# A nanobody against a helix-turn-helix protein, swap by swap

The nanobody covers a mixed surface on its target, a helix-turn-helix protein from Alphaproteobacteria: an acidic stretch of helix, an adjoining loop with accessible backbone, and a patch of small and basic residues. All structures and outcomes here are inferred from computer predictions, not measured.

Target sequence: MISIEQIRAARGLLGWSQTDLAEAAGRSLPTIKRLERESDDGSAVSEDVRDAVRAALEKAGVEFIPENGGGAGVRMRKRKR

Starting nanobody: EVQLVESGGGVVQPGRSLRLSCAASGFFIGANRMHWVRQAPGKGLEWIGNILLNGFARYNPSLKSLVTISRDDSTNTLYLQMNSLRAEDTAIYYCAKQRQSSGPSGNPEALDYWGKGTLVTVSS

Computed backbone of the complex, before any changes:
């Protein structure tokens, strides 16, 4: 499960506002604001929203890096030629 | 460096279809709202449509039945399909990138990078 910090960082990599992320993920702006406000309690709604947000960010070129001895991270995916 | 390169223009007969391409580099096309705009000889710019971050396209109502905008994220390419071309569709066709954080309504000043355009001439 990706963290709120990874989501904020990913949005920053793309130069997206929260409004942009809401559009991309098919969610309301209030829902995105709630997600990013440290209200991550693992609820089913929160989990579903995170999945939609992750999918939108990955489609836009973000790669989420799992923890593997160091902390989890984000980077831009390298595009094929 | 952000670059947009249109291709697929040329001379076509009235009634034919044509697909234009816009190859994007320096950014991910799926992370940006993208637009098609055209300019007929001696005329101002005419907005054709855009594609939003969620992949849905919006169109100039006067052109809606004639055009389709799509995007291929894997090739980082924007497309404009034009059908039943008429002489009045003769124009230079531009793709343009909307500036980040400018919202879903893109006015012309929100379009920060433009391609050089590709000329479509509809003539018998």
């Amino acid at each position: 499960m990706i963290s709120i910090e990874q989501i904020r960082a990913a949005r920053g990599l793309l130069g997206w506002s929260q409004t942009d992320l809401a559009e991309a993920a098919g969610r309301s702006l209030p829902t995105i604001k709630r997600l990013e406000r440290e209200s991550d309690d693992g609820s089913a709604v929160s989990e579903d929203v995170r999945d939609a947000v992750r999918a939108a960010l990955e489609k836009a070129g973000v790669e989420f890096i799992p923890e593997n001895g160091g902390g989890a991270g984000v980077r831009m995916r390298k595009r094929k030629r | 460096e952000v670059q947009l390169v249109e291709s697929g223009g040329g001379v076509v007969q009235p009634g034919r279809s044509l697909r234009l391409s816009c190859a994007a580099s320096g950014f991910f096309i799926g992370a940006n709202r993208m637009h098609w705009v055209r300019q007929a000889p001696g005329k101002g710019l005419e907005w054709i449509g855009n594609i939003l971050l969620n992949g849905f396209a919006r169109y100039n109502p006067s052109l809606k039945s004639l055009v389709t905008i799509s995007r291929d994220d894997s090739t980082n390419t924007l497309y404009l399909q034009m059908n039943s071309l008429r002489a009045e569709d003769t124009a230079i066709y531009y793709c343009a990138k909307q500036r980040q954080s400018s919202g879903p309504s893109g006015n012309p000043e929100a379009l920060d990078y433009w391609g050089k355009g590709t000329l479509v001439t509809v003539s018998s």

Residues are numbered sequentially along each chain, not by an antibody scheme. Every swap is in the binder, whose binding loops are CDR1, CDR2 and CDR3. Each step starts from, and is compared with, the working design, the best one so far.

## Step 1: S101D

Q: Binder Ser101, in CDR3, lightly brushes target Gly15, Trp16, Ser17 and Asp20. What does aspartate do here?

A: Predicted binding is reduced, and the swap is dropped. The variant cannot be placed reliably, but repulsion between the new carboxylate and target Asp20 is a plausible cause.

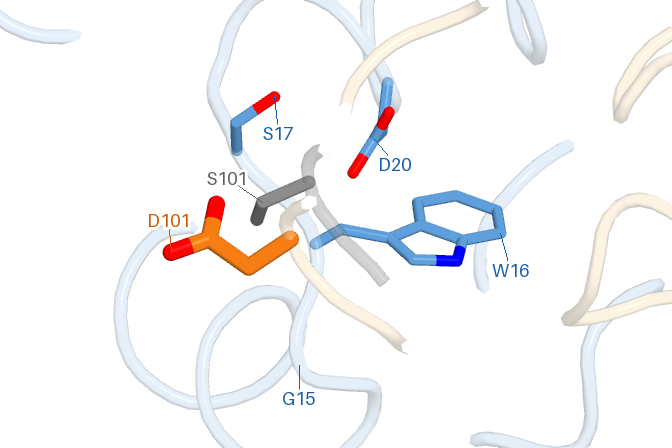
S101D beside target Gly15, Trp16, Ser17 and Asp20, with the old side chain gray, the new one orange and target residues blue. The close-ups each come from a single predicted structure, whose polar contacts are dashed; some don't hold up in repeat predictions, and the text doesn't count them.

## Step 2: G30W

Q: Gly30, in the binder's CDR1, grazes target Trp16 and Ala60. How does tryptophan fare?

A: It ranks worse, so glycine stays. No dependable binding arrangement emerges; the indole ring may need more room than this site offers.

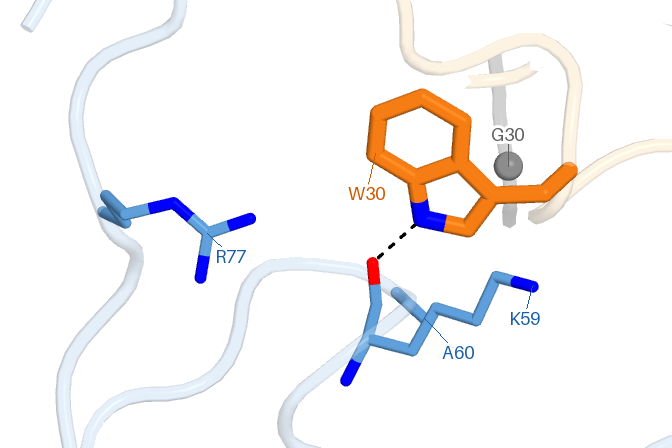
G30W with target Lys59, Ala60 and Arg77.

## Step 3: R33K

Q: Binder Arg33, in CDR1, forms salt bridges with Asp20 and Glu23 on the target's acidic helix. What happens with lysine?

A: Predicted affinity falls, the binder's placement becomes uncertain, and arginine is retained. Lysine keeps the charge, so arginine's reach and broad, hydrogen-bonding guanidinium group probably matter for engaging both carboxylates.

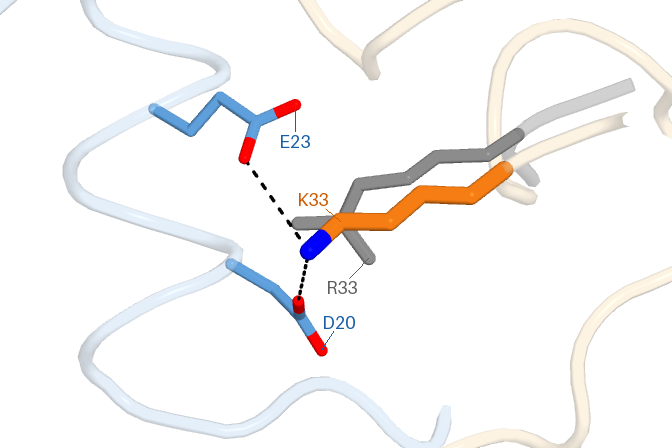
R33K with target Asp20 and Glu23.

## Step 4: F27Y+S102T

Q: Binder Phe27, in CDR1, makes a backbone hydrogen bond to target Arg79, while Ser102 in CDR3 has no lasting contact. What follows from adding a hydroxyl to the first and a methyl to the second?

A: The modelled interface improves, and both swaps enter the working design. Tyr27 only skims target Arg79, but binder Thr102 rests against target Gly15 and hydrogen-bonds to its backbone through both main chain and side chain.

Binder Ser101 now bonds to target Gly15 and Asp20, and framework Asp73 gains a salt bridge with target Lys59, although binder Ala31 loses its packing against target Ala60. Better anchoring of CDR3 is a likely explanation, but neither swap is tested alone.

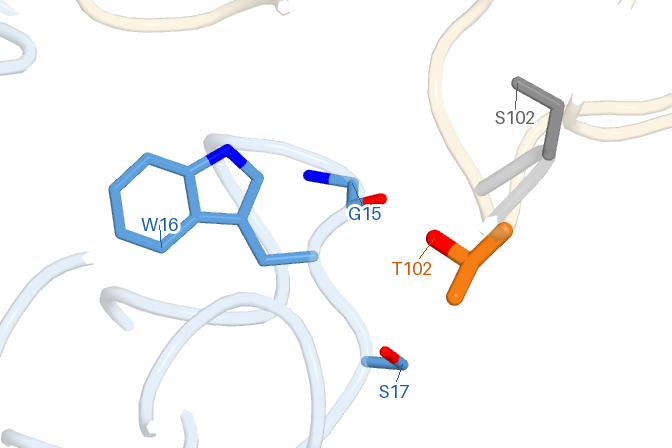
S102T with target Gly15, Trp16 and Ser17, the old binder laid onto the new pose.

## Step 5: F28Q+A31Y+N54Y+Q100N

Q: Binder Phe28 lies against target Ala60, Gly61, Met76, Arg77 and Arg79, and binder Ala31 makes a backbone hydrogen bond to target Trp16. Asn54 in CDR2 touches target Glu23 and Ala24, while Gln100 in CDR3 bonds to the target's Leu14 backbone and contacts its Gly15. What comes of replacing all four?

A: Predicted binding is greatly reduced, with no trustworthy pose, and the set is discarded. Losing the phenyl ring, crowding in two tyrosines or shortening the glutamine could each contribute.

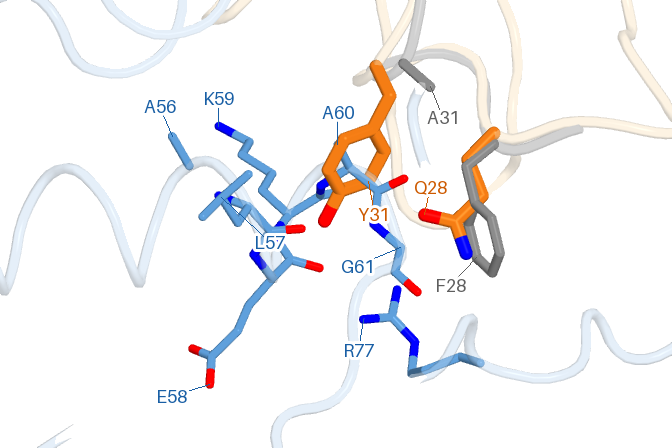
F28Q+A31Y laid onto the earlier design's pose, with target Ala56 through Gly61 and Arg77.

## Step 6: G30F+N54H

Q: Binder Gly30 still just reaches target Trp16 and Ala60, and binder Asn54 leans on target Glu23 and Ala24. How does a ring at each position fare?

A: The variant ranks far worse and is set aside. Its contacts cannot be read with confidence. Phenylalanine may be too bulky here, as tryptophan seems to be, though the histidine could share the blame.

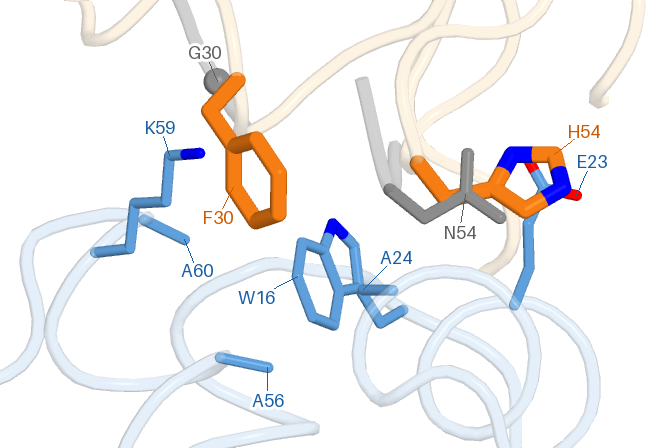
G30F+N54H with target Trp16, Glu23, Ala24, Ala56, Lys59 and Ala60.

## Step 7: G30A

Q: Binder Gly30 has no side chain to offer nearby target Trp16 and Ala60. What does a methyl group change?

A: Predicted affinity rises, and Ala30 joins the working design. It nestles against target Lys59, and binder Ala31 regains target Ala60, while the salt bridge from framework Asp73 to Lys59 is lost. A methyl probably fills a small gap without crowding it, and alanine may also make the loop less flexible.

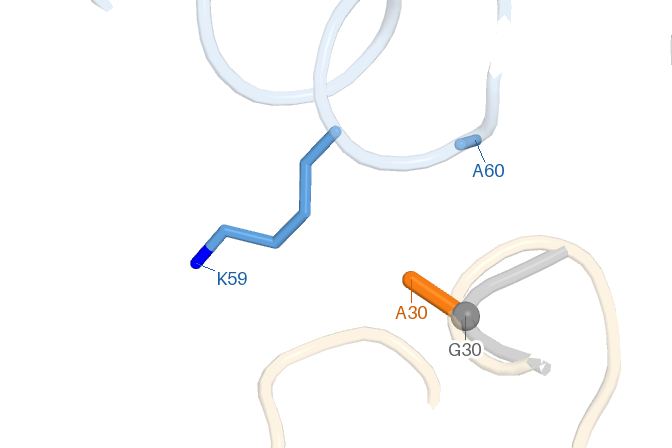
G30A with target Lys59 and Ala60.

## Step 8: L53R

Q: Binder Leu53, in CDR2, sits against target Trp16, Asp20, Glu23 and Ala24, with a backbone hydrogen bond to Glu23. What does arginine do among these residues?

A: The modelled interface deteriorates, so leucine stays. Arg53 keeps those contacts and adds salt bridges to target Asp20 and Glu23, and framework Asp73 again pairs with target Lys59. However, binder Arg33 loses its bridge to target Asp20, and binder Ser101 loses its backbone bond to target Gly15. The two arginines may compete for the same acids, so the new bridges come at a price.

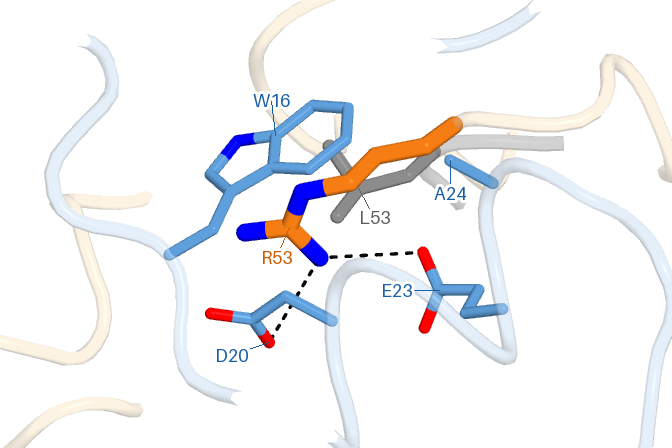
L53R with target Trp16, Asp20, Glu23 and Ala24.

## Step 9: A30M+S101Y

Q: Binder Ala30 touches target Lys59, and binder Ser101 hydrogen-bonds to target Gly15 and Asp20. What happens when both grow?

A: Predicted affinity falls sharply, and neither swap is kept. Met30 reaches target Lys59 and Ala60, but binder Ala31 loses its contact with Ala60. Tyr101 trades serine's hydrogen bonds for contact with target Ser17. Target Gly15 also loses its packing with binder Gln100 and its main-chain bond with binder Thr102. The added bulk may unseat both loops.

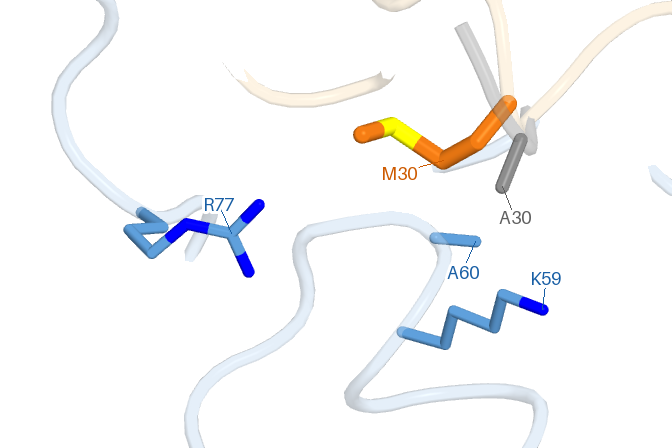
A30M with target Lys59, Ala60 and Arg77.

## Step 10: Q98E+Q100P+G103T+P108I

Q: In CDR3, Gln100 bonds to the target's Leu14 backbone and touches its Gly15, whereas binder Gln98, Gly103 and Pro108 make no persistent contact. How does the rewritten loop compare?

A: Predicted binding is improved, and all four swaps are carried forward. Pro100 stays against target Gly15 but gives up the hydrogen bond, and the other three still have no regular partner on the target. The contacts do not explain the gain; a change in loop shape or stiffness is one possibility.

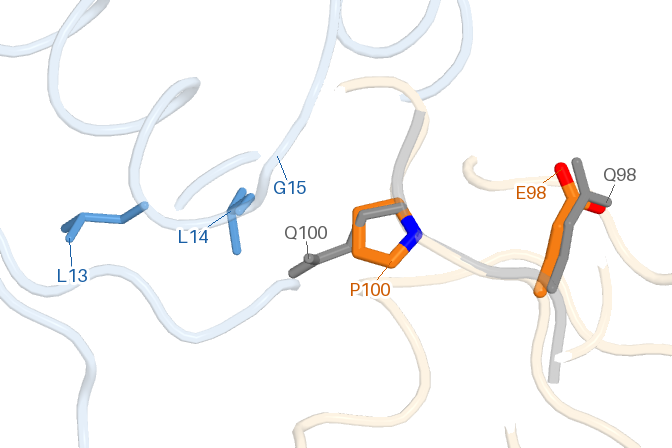
Q100P+Q98E with target Leu13, Leu14 and Gly15.

## Step 11: R33K+L53Q+S101G+T102S

Q: Binder Arg33 and Leu53 engage the target's helix around Asp20 and Glu23. Binder Ser101 and Thr102 bond to target Gly15, with Ser101 also reaching Asp20. What is the effect of swapping these together?

A: The design ranks far worse, has no convincing docked position, and is dropped. R33K is already unfavorable alone. Removing leucine's nonpolar surface, serine's hydroxyl and threonine's methyl may compound the loss.

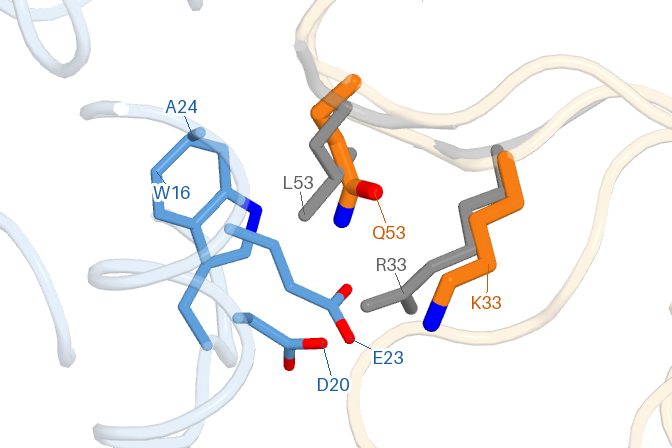
L53Q+R33K with target Trp16, Asp20, Glu23 and Ala24.

## Step 12: F28Y+A31Y+R33Y+S101E

Q: Binder Phe28 covers target Ala60, Gly61, Arg77 and Arg79, and binder Ala31 meets target Trp16 and Ala60. Binder Arg33 bridges target Asp20 and Glu23, while binder Ser101 bonds to target Gly15 and Asp20. What do three tyrosines and a glutamate bring?

A: The modelled interface deteriorates severely, leaving no reliable contacts, and the working design stands. Charge is one likely factor, since the set removes a positive partner of target Asp20 and puts an acid nearby.

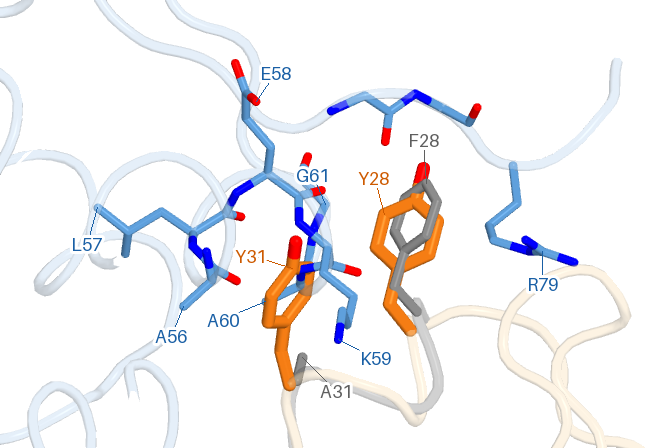
F28Y+A31Y laid onto the earlier design's pose, with target Ala56 through Gly61 and Arg77 through Arg79.

## Step 13: Y27R+R33N

Q: Binder Tyr27 makes glancing contact with target Arg79, and binder Arg33 pairs with target Asp20 and Glu23. What if the arginine moves from position 33 to 27?

A: Predicted binding is reduced by a wide margin, and the pair is rejected. The pose is unresolved, but short, neutral Asn33 cannot form salt bridges, and Arg27 may be repelled by target Arg79.

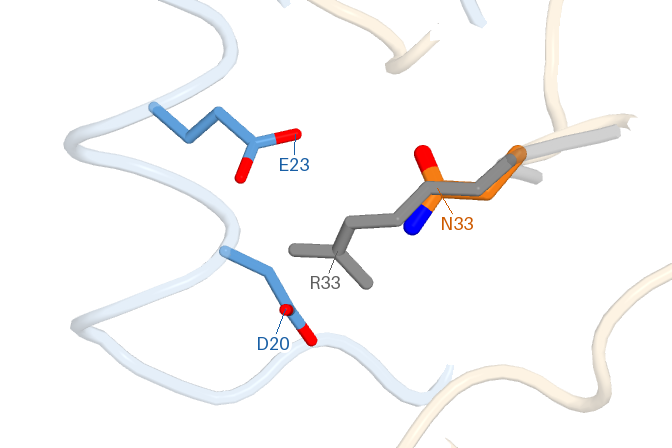
R33N laid onto the earlier design's pose, with target Asp20 and Glu23.

## Step 14: A30M+T102N

Q: Binder Ala30 rests on target Lys59, while binder Thr102 packs and hydrogen-bonds at target Gly15. How do methionine and asparagine compare?

A: Predicted affinity falls steeply, so neither is adopted. Met30 again touches target Lys59 and Ala60, and binder Asn102 remains against target Gly15 without the hydrogen bonds. Binder Asn54 loses contact with target Ala24, as does framework Asp73 with target Lys59. Both Met30 variants fare poorly, which suggests crowding, but each also carries a CDR3 swap that could be responsible.

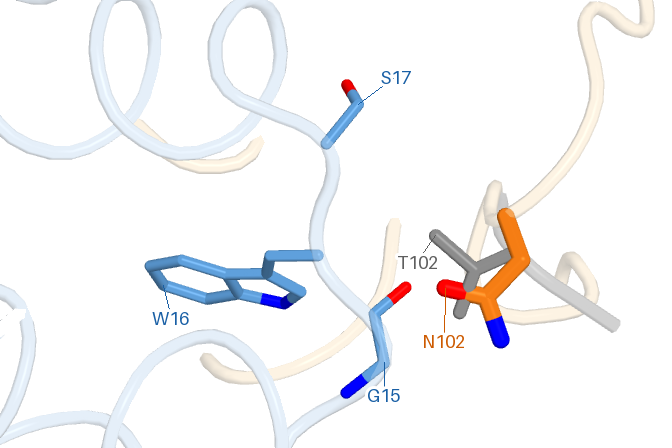
T102N with target Gly15, Trp16 and Ser17.

## Step 15: T102V

Q: Binder Thr102 bonds to target Gly15 through both its backbone and its hydroxyl. What happens when valine puts a methyl in the hydroxyl's place?

A: Predicted binding is essentially unchanged, and the working design keeps threonine. Val102 preserves the packing and main-chain bond at target Gly15. The hydroxyl therefore seems dispensable, and a compact, beta-branched shape may matter more.

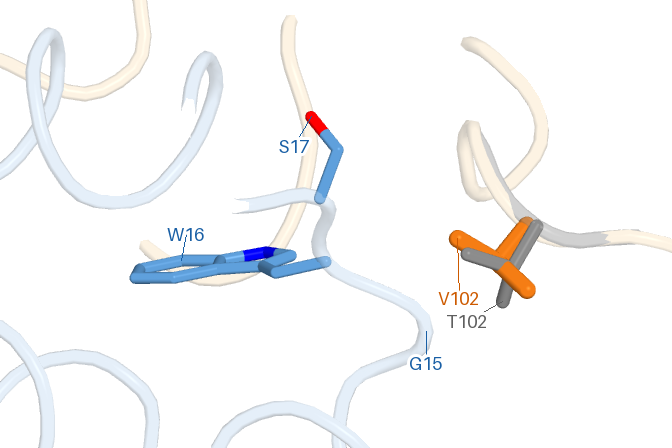
T102V with target Gly15, Trp16 and Ser17.

## Step 16: Y27Q+R33W+L53Y+T102H

Q: Binder Tyr27 skims target Arg79, binder Arg33 and Leu53 meet the helix at target Asp20 and Glu23, and binder Thr102 holds target Gly15. What results from a glutamine and three aromatic side chains?

A: This variant ranks far worse and is not kept. No credible complex emerges. Losing arginine's charge and crowding the target's helix and loop are reasonable suspects, though their effects cannot be separated.

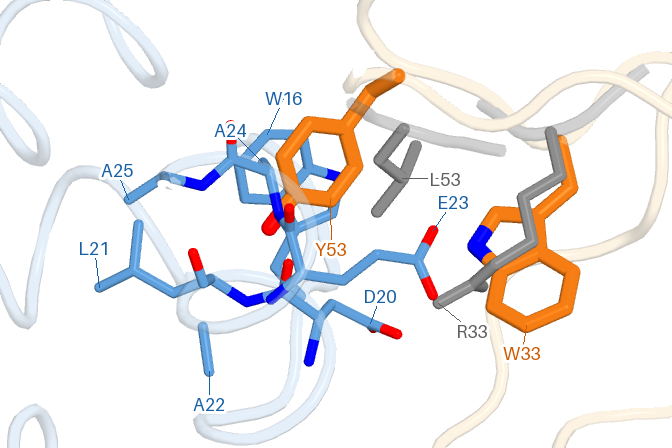
L53Y+R33W laid onto the earlier design's pose, with target Trp16 and Asp20 through Ala25.

## The resulting design

The best design overall comes from step 10 and carries F27Y+G30A+Q98E+Q100P+S102T+G103T+P108I. It ranks far better than the starting nanobody, and its interface is predicted with moderate confidence.

Final sequence: EVQLVESGGGVVQPGRSLRLSCAASGYFIAANRMHWVRQAPGKGLEWIGNILLNGFARYNPSLKSLVTISRDDSTNTLYLQMNSLRAEDTAIYYCAKERPSTTPSGNIEALDYWGKGTLVTVSS

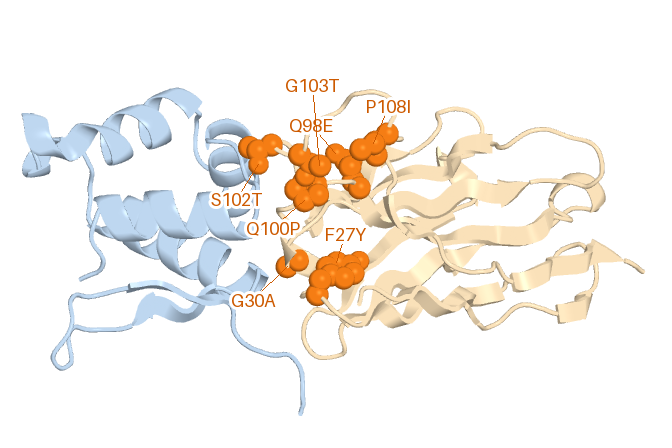
The whole final complex, with the target pale blue, the binder pale orange and side chains that differ from the start as orange spheres.

## What this target wants from a binder

At the target's acidic helix, the predictions favor binder Arg33 bridging Asp20 and Glu23, with nonpolar Leu53 packed alongside and binder Leu52 and Asn54 extending the contact.

At the target's Gly15 loop, they favor compact CDR3 residues that permit backbone hydrogen bonds: serine at 101, which also reaches target Asp20, and threonine or valine at 102. Binder Pro100 fits beside them, though its own contribution is unknown.

Around target Lys59 to Gly61, they favor alanine at binder position 30. Aromatic Phe28 and small Ala31 also carry this part of the modelled interface, but are only ever swapped alongside other residues.

The clearest things to avoid in the binder are lysine at 33, a competing arginine at 53, tryptophan at 30 and aspartate at 101. The combined swaps suggest broader caution about replacing Arg33 or adding bulk at 30, 101 and 102.